Q: The target is a thiamine biosynthesis protein, and the site is a patch of its strands and adjoining loops. Its sequence is: MKITLNDEPFECPEAMTVETLLNQINRFQPGTALAINQTIIPHATWSQHQVQDGDDILLFQAIAGG

The starting binder is an antibody Fv: VH: QVQLVQSGAEVKKPGASVKVSCKASGYTFTDHILHWVRQAPGQGLEWMGRIDPDDGVAKYAPRLQDRVTMTRDTSTSTVYMELSSLRSEDTAVYYCARLSITGEHPAYWGQGTTVTVSS VL: DVVMTQSPLSLPVTLGQPASISCKSSQSLLPDLARLLLNWFQQRPGQSPRRLIYEGSNRDSGVPDRFSGSGSGTDFTLKISRVEAEDVGVYYCMQKVGAPRTFGQGTRLEIK

Computed backbone of the complex, before any changes:
């Protein structure tokens, strides 16, 4: 399935949760903030939230110095 | 070096269509979304839409979606924006751009293409 | 559409003095991400726009340190600590949170 990550194309090879996606791209870290389709996805729900085809994902690291 | 090189100026009559090209070089064409932004004389910037060059899927500003079509040709690393049913208010400079919201990727703009719609 | 309202629209500044440009959104842009989704662009006379500030406060490559961005919620500011002649141009904010993307109307900075 195909998504947009920070305004760039991204292909997910298989169905996965937000947590699994963040782990695969090395972004499962403290201070990560995430929205999907203009909705904030709380950290507590990442292990259950399924990524859908065509999702517009915004992913930012909180400011932690460089 | 990343470059976005656009086609030359166009003069059109009301009711016609225009197709502007944007040739990308210096990076893997299918890795980055390309956007189209226009600027009427003496006016601000208006986002028109964007295309994913990997699968050719485009998304358009609602105000323009009935008249705009964006396509790409991966063999020439070129995106196209076609605007139909032209009106005098479509007179503008049309830019293609890579518009990243993060620091992970630089932003790049084409040189602009002037489209003049006159009776 | 999210409307981005800039003020002032015309900003005459004495060379060497500070300048400040405001950008206000019509909706609260994702409260936790609002600053991070705001970019500032500069368009010098006769040139294509260029990105000046990304993620609300980070200067793009080659942007002098006299430029700074700040803000949160619906209110954002671009500041120039000491205006130089090369700073003449139009400045735009842009938001990504809402669909479609929208720019402010632009602020024309001039040397008086």
């Amino acid at each position: 399935m195909k998504i947009t990550l920070n305004d760039e194309p991204f292909e997910c090879p298989e169905a996965m949760t937000v947590e699994t996606l963040l782990n695969q791209i090395n972004r499962f870290q403290p201070g990560t903030a995430l929205a999907i389709n203009q909705t904030i996805i709380p950290h507590a729900t990442w292990s259950q939230h399924q990524v859908q085809d065509g999702d517009d994902i915004l992913l930012f690291q909180a400011i932690a110095g460089g | 070096q990343v470059q976005l090189v656009q086609s030359g100026a166009e003069v059109k009559k009301p009711g016609a269509s225009v197709k502007v090209s944007c040739k990308a070089s210096g990076y893997t064409f299918t890795d980055h979304i390309l956007h189209w932004v226009r600027q009427a004389p003496g006016q601000g910037l208006e986002w028109m839409g964007r295309i994913d060059p990997d699968d050719g899927v485009a998304k358009y500003a609602p105000r323009l979606q009935d008249r705009v079509t964006m396509t790409r040709d991966t063999s020439t690393s070129t995106v196209y924006m076609e605007l139909s049913s032209l009106r005098s208010e479509d007179t503008a400079v049309y830019y293609c751009a890579r518009l990243s919201i993060t620091g992970e990727h630089p932003a790049y703009w084409g040189q602009g293409t002037t489209v003049t719609v006159s009776s | 559409d999210v409307v981005m309202t800039q003020s002032p629209l015309s900003l005459p500044v004495t060379l060497g003095q500070p300048a400040s440009i405001s950008c206000k959104s019509s909706q609260s842009l994702l409260p936790d991400l609002a600053r991070l989704l705001l970019n500032w662009f500069q368009q010098r006379p006769g040139q294509s726009p260029r990105r000046l500030i990304y993620e609300g406060s980070n200067r793009d490559s080659g942007v002098p340190d006299r430029f700074s961005g700040s803000g949160s919620g619906t209110d954002f500011t671009l500041k120039i600590s000491r205006v130089e002649a090369e700073d003449v141009g139009v400045y735009y904010c842009m938001q990504k949170v809402g669909a479609p993307r929208t720019f402010g109307q632009g602020t024309r900075l001039e040397i008086k």

How should I read the comparisons?

A: Every structure and outcome here is computed, and nothing is measured. HC and LC mark the binder's heavy and light chains, each numbered sequentially, and residues without a chain label are the target's. Each candidate is built on the running best, initially the starting binder.

Q: Weaker or stronger: the binder with LC Asp32→Tyr/Gly98→Asn?

A: Weaker, by prediction. In CDR-L3, LC Asn98 gains a hydrogen bond to Gln38, while in CDR-L1, LC Tyr32 loses the aspartate's faint touch on Ile40. These contacts don't explain the decline.

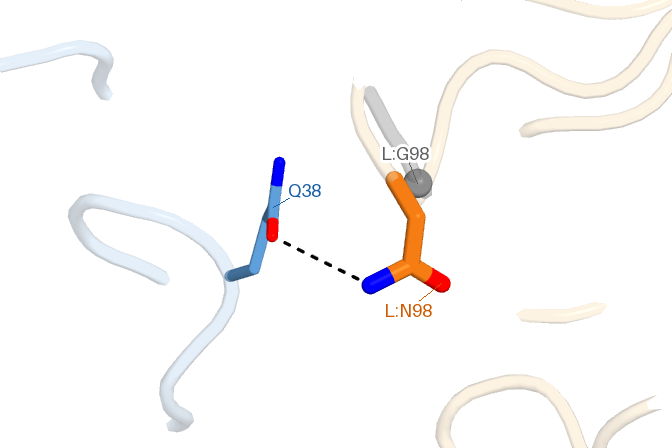
LC Gly98→Asn beside target Gln38, with the old side chain gray, the new one orange and the target blue. Here and below, any dashes link polar atoms that lie close in one sampled model; the text goes by what most predictions agree on, which may be fewer bonds.

Q: How does binding shift, if at all, with HC His32→Val/LC Leu33→Asn?

A: It is predicted to shift downward. HC His32 in CDR-H1 hydrogen-bonds to Glu8, and LC Leu33 rests against Ala33, Ile40 and Phe60. The candidate's placement is uncertain, but valine's side chain cannot make that bond, and asparagine probably suits the hydrophobic patch poorly.

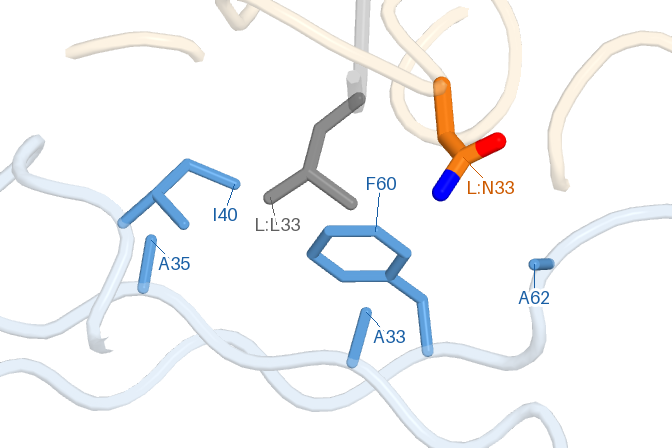
LC Leu33→Asn with target Ala33, Ile40 and Phe60.

Q: Does HC His32→Asn/Asp52→Phe bind better or worse than the running best?

A: Far worse, in the model, with no reliable pose. HC Asp52 in CDR-H2 forms a salt bridge with Lys2, which phenylalanine cannot do. Disturbing the histidine's bond to Glu8 may add to the cost.

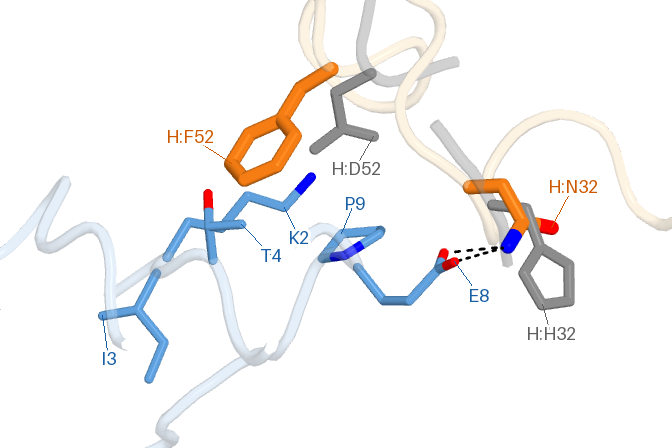
HC His32→Asn/Asp52→Phe with target Lys2, Glu8 and Pro9.

Q: Weaker or stronger with HC Asp31→Val/LC Glu55→Leu?

A: Predicted weaker. HC Asp31 grazes Glu8 and Pro9, and LC Glu55 in CDR-L2 lies against Phe60. Both become hydrophobic, but without a trustworthy pose the cause is unclear.

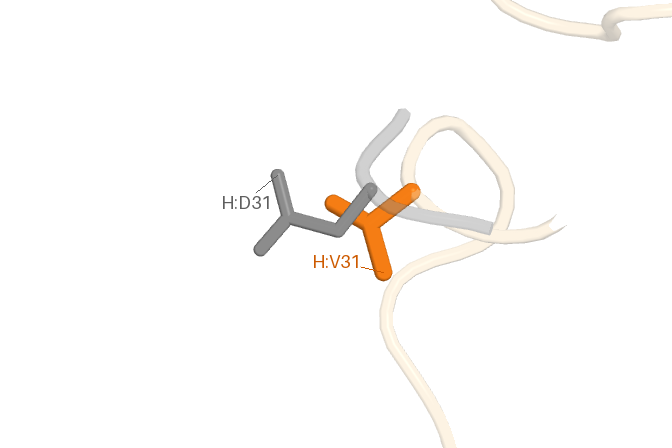
HC Asp31→Val, with no target residue near enough to draw.

Q: Which way does binding move with HC Leu99→Lys/His105→Phe?

A: Sharply downward, by prediction. In CDR-H3, HC Leu99 brushes Asp7 and HC His105 leans on Glu8. Lysine near acids sounds attractive, but it may fit poorly here, and phenylalanine lacks histidine's polar nitrogens. The new contacts are unresolved.

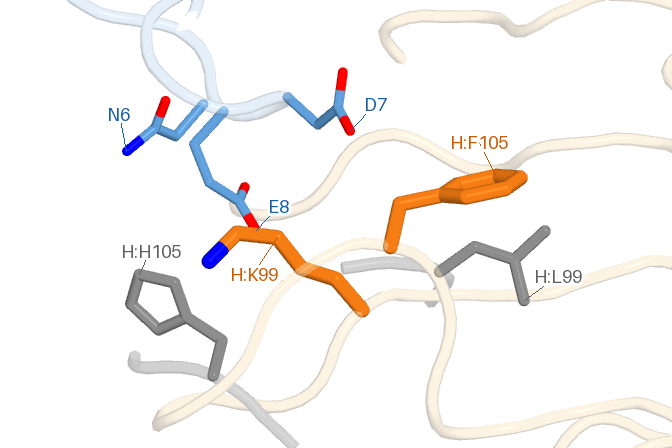
HC Leu99→Lys/His105→Phe with target Asn6, Asp7 and Glu8.

Q: Tell me whether HC Ile33→Tyr/LC Leu36→Ala leaves binding better or worse.

A: Far better, as modelled, and this becomes the running best. HC Tyr33 keeps isoleucine's contacts with Glu8 and Pro9, reaches Asp7 and hydrogen-bonds to Thr4, plausibly because a ring with a hydroxyl suits this polar stretch. The smaller LC Ala36 still meets Phe60. HC Ile101 trades Phe60 for Asp7, and LC Leu37 and LC Glu55 also leave Phe60, while LC Asp32 settles against it and bonds to the Ile63 backbone. Neither mutation can be credited alone.

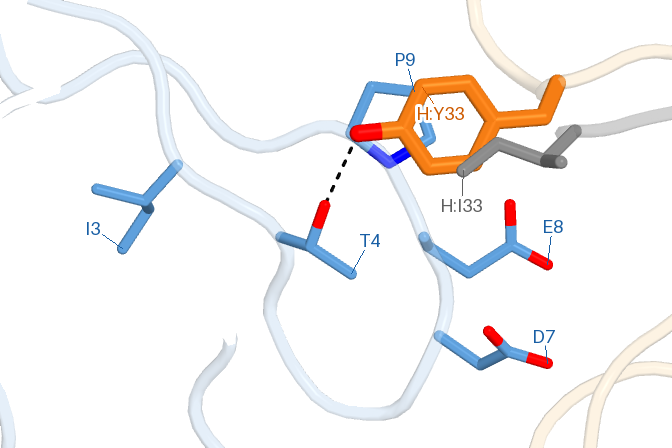
HC Ile33→Tyr with target Thr4, Asp7, Glu8 and Pro9.

Q: Weaker or stronger: LC Leu30→Asn/Gly98→Gln?

A: Much weaker, by prediction, and without a settled pose. In the running best, LC Leu30 skims Ile40 and the LC Gly98 backbone bonds to Gln38. Both candidates that replace this glycine fare worse, so a side chain may be unwelcome there.

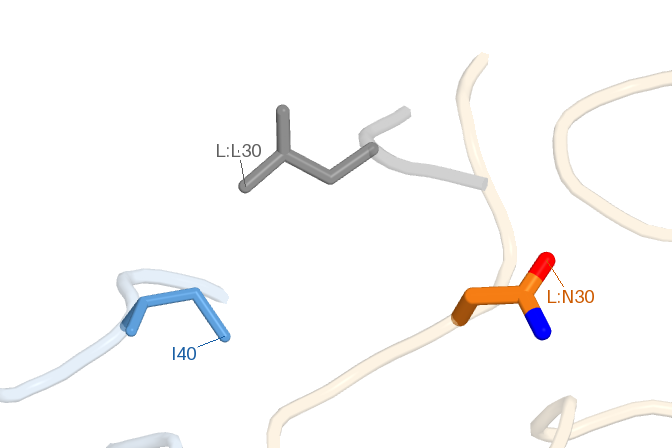
LC Leu30→Asn near target Ile40, laid onto the earlier design's pose.

Q: How does binding shift with HC Ser100→Ile/LC Arg101→Tyr?

A: Downward, in the model. LC Arg101's salt bridge to Asp7 becomes a tyrosine hydrogen bond, while HC Ile100, like the serine, only grazes Asp7 and Glu8. The lost charge pairing is a likely contributor.

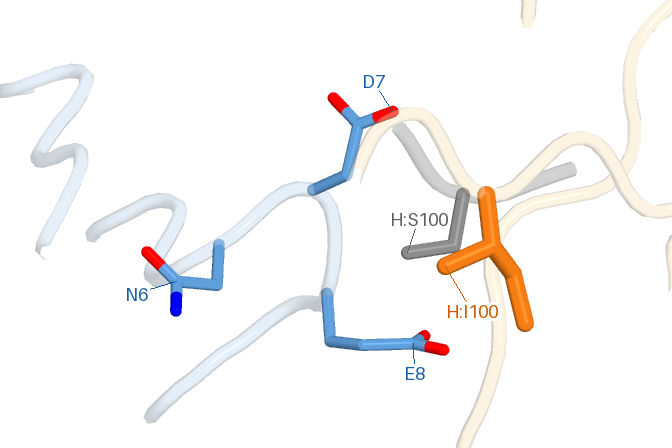
HC Ser100→Ile with target Asn6, Asp7 and Glu8.

Q: Is LC Lys96→Tyr/Arg101→Asn better or worse than the running best?

A: Predicted far worse. LC Lys96 forms salt bridges with Asp7 and Asp56, and LC Arg101 also pairs with Asp7. No dependable pose emerges, perhaps because neutral replacements leave those acids without positive partners.

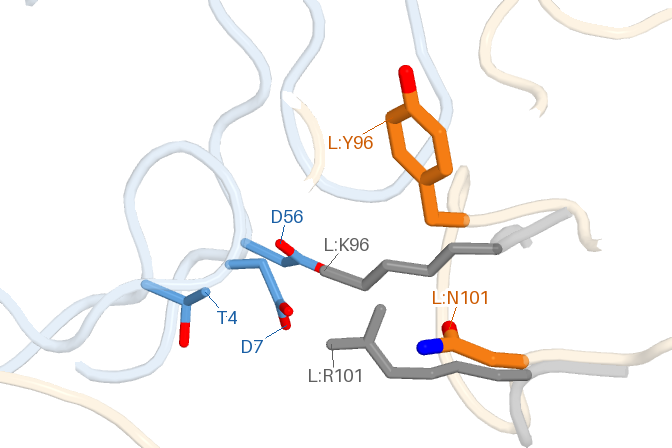
LC Lys96→Tyr/Arg101→Asn with target Asp7 and Asp56.

Q: Weaker or stronger with HC Leu99→Arg/LC Val97→Ile?

A: Much weaker, as computed. The original residues touch lightly, HC Leu99 at Asp7 and Glu8, LC Val97 at Gln38. The new arrangement is uncertain, but as with lysine, a long charged side chain may not fit at HC 99.

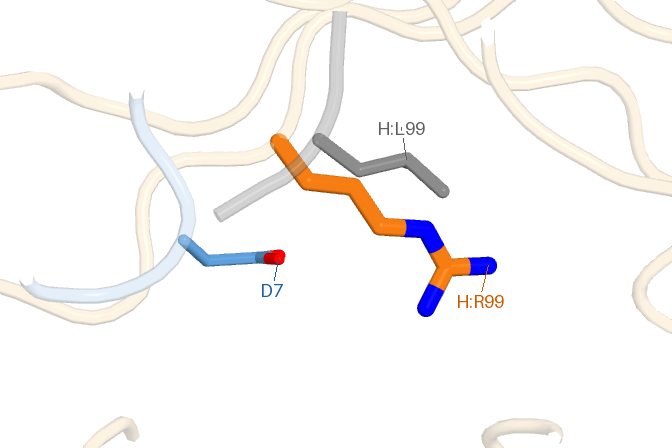
HC Leu99→Arg beside target Asp7.

Q: Does binding shift with HC Ser100→Ile/His105→Ala?

A: It is expected to shift downward. HC Ile100 now presses on Glu8 and HC Thr102 reaches Leu58, but HC Ala105 gives up histidine's contact with Glu8, and HC Glu104 loses its salt bridge to Arg27. The losses seem to outweigh the added packing.

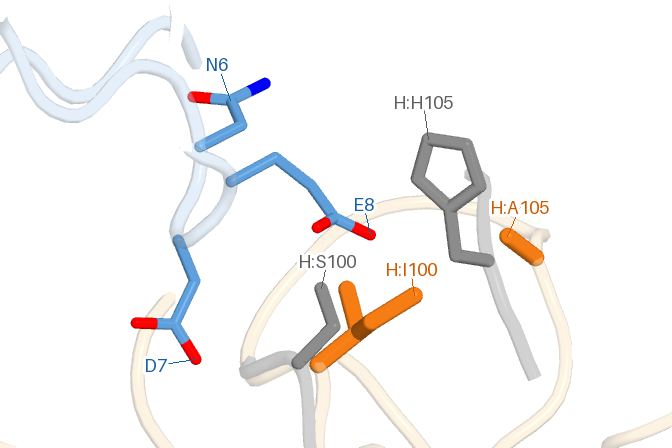
HC Ser100→Ile/His105→Ala with target Asn6, Asp7 and Glu8.

Q: Tell me whether HC Tyr33→Trp/Ser100→Met binds better or worse.

A: Far worse, by prediction. HC Trp33 still covers Thr4, Asp7 and Pro9 but loses the Thr4 hydrogen bond and the Glu8 contact, while HC Met100 moves against Glu8. The missing hydroxyl and the added bulk could both matter.

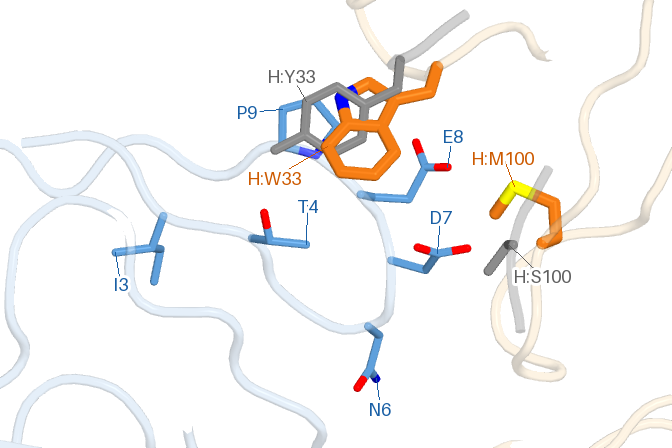
HC Tyr33→Trp/Ser100→Met with target Thr4, Asp7, Glu8 and Pro9.

Q: Weaker or stronger: the binder with LC Leu30→Asp/Pro31→Glu?

A: Predicted stronger, so both mutations join the running best. LC Asp30 sits against Ile40, which leucine only skims, while LC Glu31, like the proline, makes no lasting contact. LC Leu29 gains contact with Gln38, LC Leu33 with Ile40, and HC Ser100 bonds to Glu8, although LC Lys96 loses its Asp7 salt bridge. CDR-L1 may be settling into a better fit.

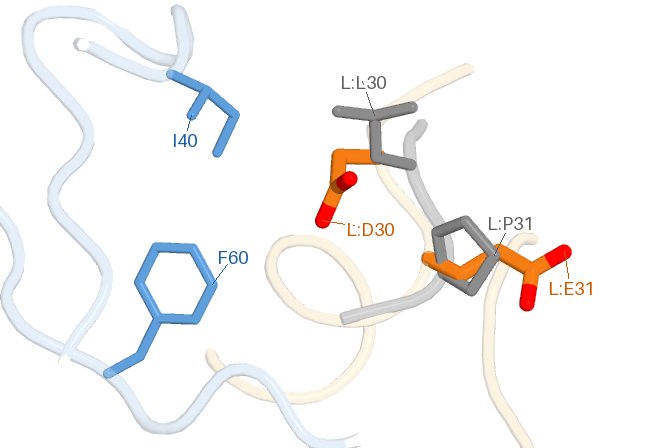
LC Leu30→Asp/Pro31→Glu with target Ile40 and Phe60.

Q: How does binding respond to HC Tyr33→His/LC Leu33→Val?

A: It shifts downward in the model. HC His33 makes backbone-mediated hydrogen bonds with Asp7 and Glu8 but misses Thr4, and LC Val33 loses leucine's contact with Ala35. HC Ser100's bond and HC His105's packing at Glu8 also go. Both replacements may be too short.

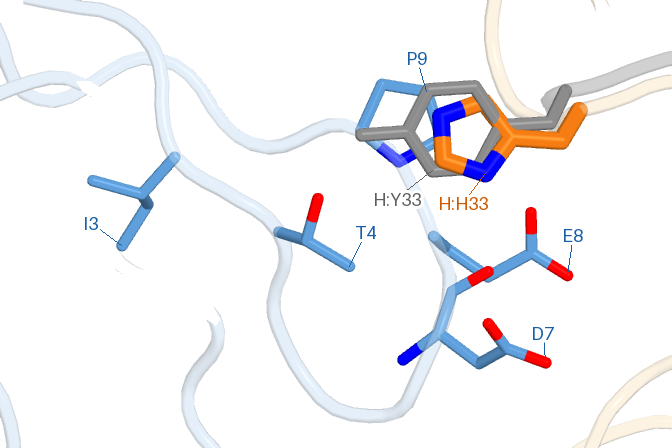
HC Tyr33→His with target Thr4, Asp7, Glu8 and Pro9.

Q: Better or worse with HC Ile101→Val/LC Asp32→Glu?

A: Worse, as predicted. HC Val101 keeps isoleucine's contacts with Asp7, but LC Glu32 loses the bond to the Ile63 backbone and only brushes Phe60, Ala62 and Ile63. Its extra methylene may spoil a close fit, even though LC Lys96 regains its Asp7 salt bridge.

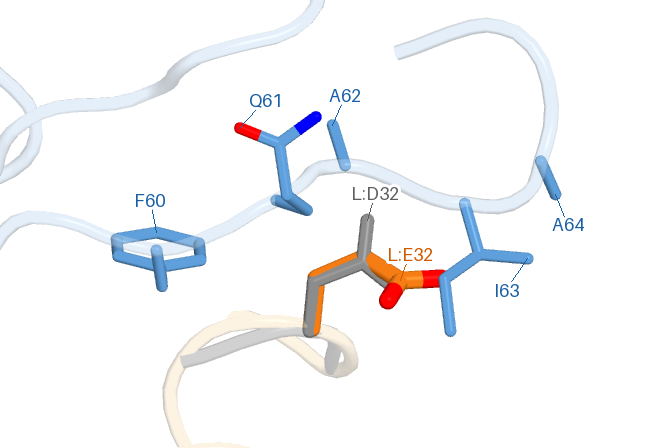
LC Asp32→Glu with target Phe60, Ala62 and Ile63.

Q: Weaker or stronger: HC Tyr33→Asn/LC Asp30→Val?

A: Much weaker, by prediction. HC Asn33 touches Pro9 and bonds to Glu8 through its backbone, but loses Thr4 and Asp7, probably for lack of reach. LC Val30 loosens from Ile40, and its loop neighbours lose packing against Gln38 and Phe60.

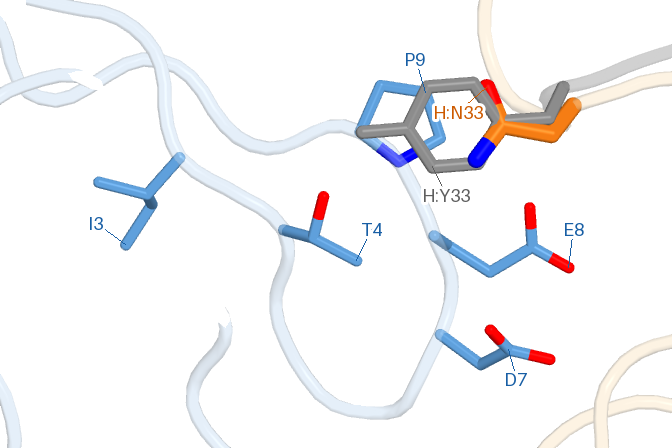
HC Tyr33→Asn with target Thr4, Asp7, Glu8 and Pro9.

Q: How does binding shift, if at all, with HC Asp55→Ser/Ser100→Gly?

A: It hardly shifts in the model, so the running best stays. HC Ser55 drops a marginal contact with Lys2, and HC Gly100 loses serine's hydrogen bond to Glu8, suggesting that neither interaction is essential.

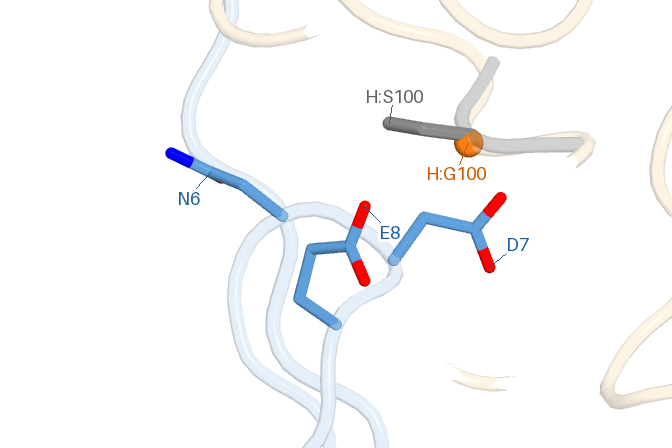
HC Ser100→Gly with target Asn6, Asp7 and Glu8.

Q: Does LC Gln27→Tyr/Leu29→His leave binding better or worse?

A: Neither; predicted binding looks about equal, and the mutations aren't kept. LC Tyr27 grazes Gln38 as glutamine does, while LC His29 loses leucine's contact there. This edge of CDR-L1 appears tolerant.

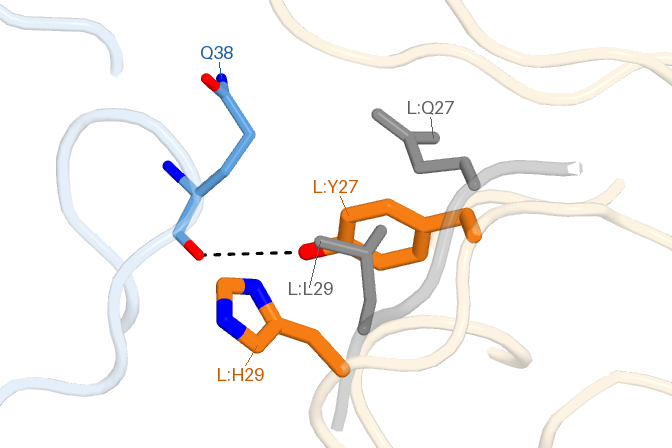
LC Gln27→Tyr/Leu29→His near target Gln38.

Q: Which design ranks best overall?

A: The one with HC Ile33→Tyr and LC Leu30→Asp/Pro31→Glu/Leu36→Ala, which has a confidently modelled interface and is predicted to bind far better than the start: VH: QVQLVQSGAEVKKPGASVKVSCKASGYTFTDHYLHWVRQAPGQGLEWMGRIDPDDGVAKYAPRLQDRVTMTRDTSTSTVYMELSSLRSEDTAVYYCARLSITGEHPAYWGQGTTVTVSS VL: DVVMTQSPLSLPVTLGQPASISCKSSQSLDEDLARALLNWFQQRPGQSPRRLIYEGSNRDSGVPDRFSGSGSGTDFTLKISRVEAEDVGVYYCMQKVGAPRTFGQGTRLEIK

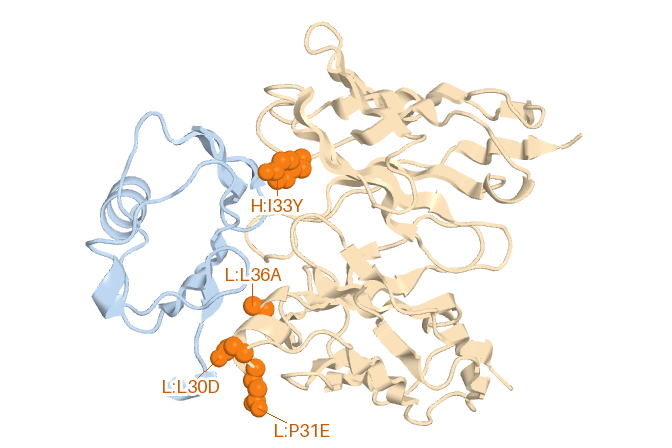
The whole final complex, with the target pale blue, the binder pale orange and the side chains that differ from the start as orange spheres.

Q: What does this target want from a binder?

A: Since the mutations come in pairs, single-position preferences are inferences. The predictions favor tyrosine at HC 33, spanning Thr4, Asp7, Glu8 and Pro9, with histidines at HC 32 and HC 105 against Glu8. They favor matched charges: HC Asp52 for Lys2, LC Lys96 for Asp56 and LC Arg101 for Asp7. Around Ile40, Phe60 and Ile63, they favor hydrophobic LC Leu33, small LC Ala36, and short aspartates at LC 30 and LC 32 flanking LC Glu31.

They disfavor neutralizing those charge pairs, placing lysine or arginine at HC 99, adding bulk at HC 100 or LC 98, and replacing HC Tyr33 with residues that miss its hydrogen bond to Thr4.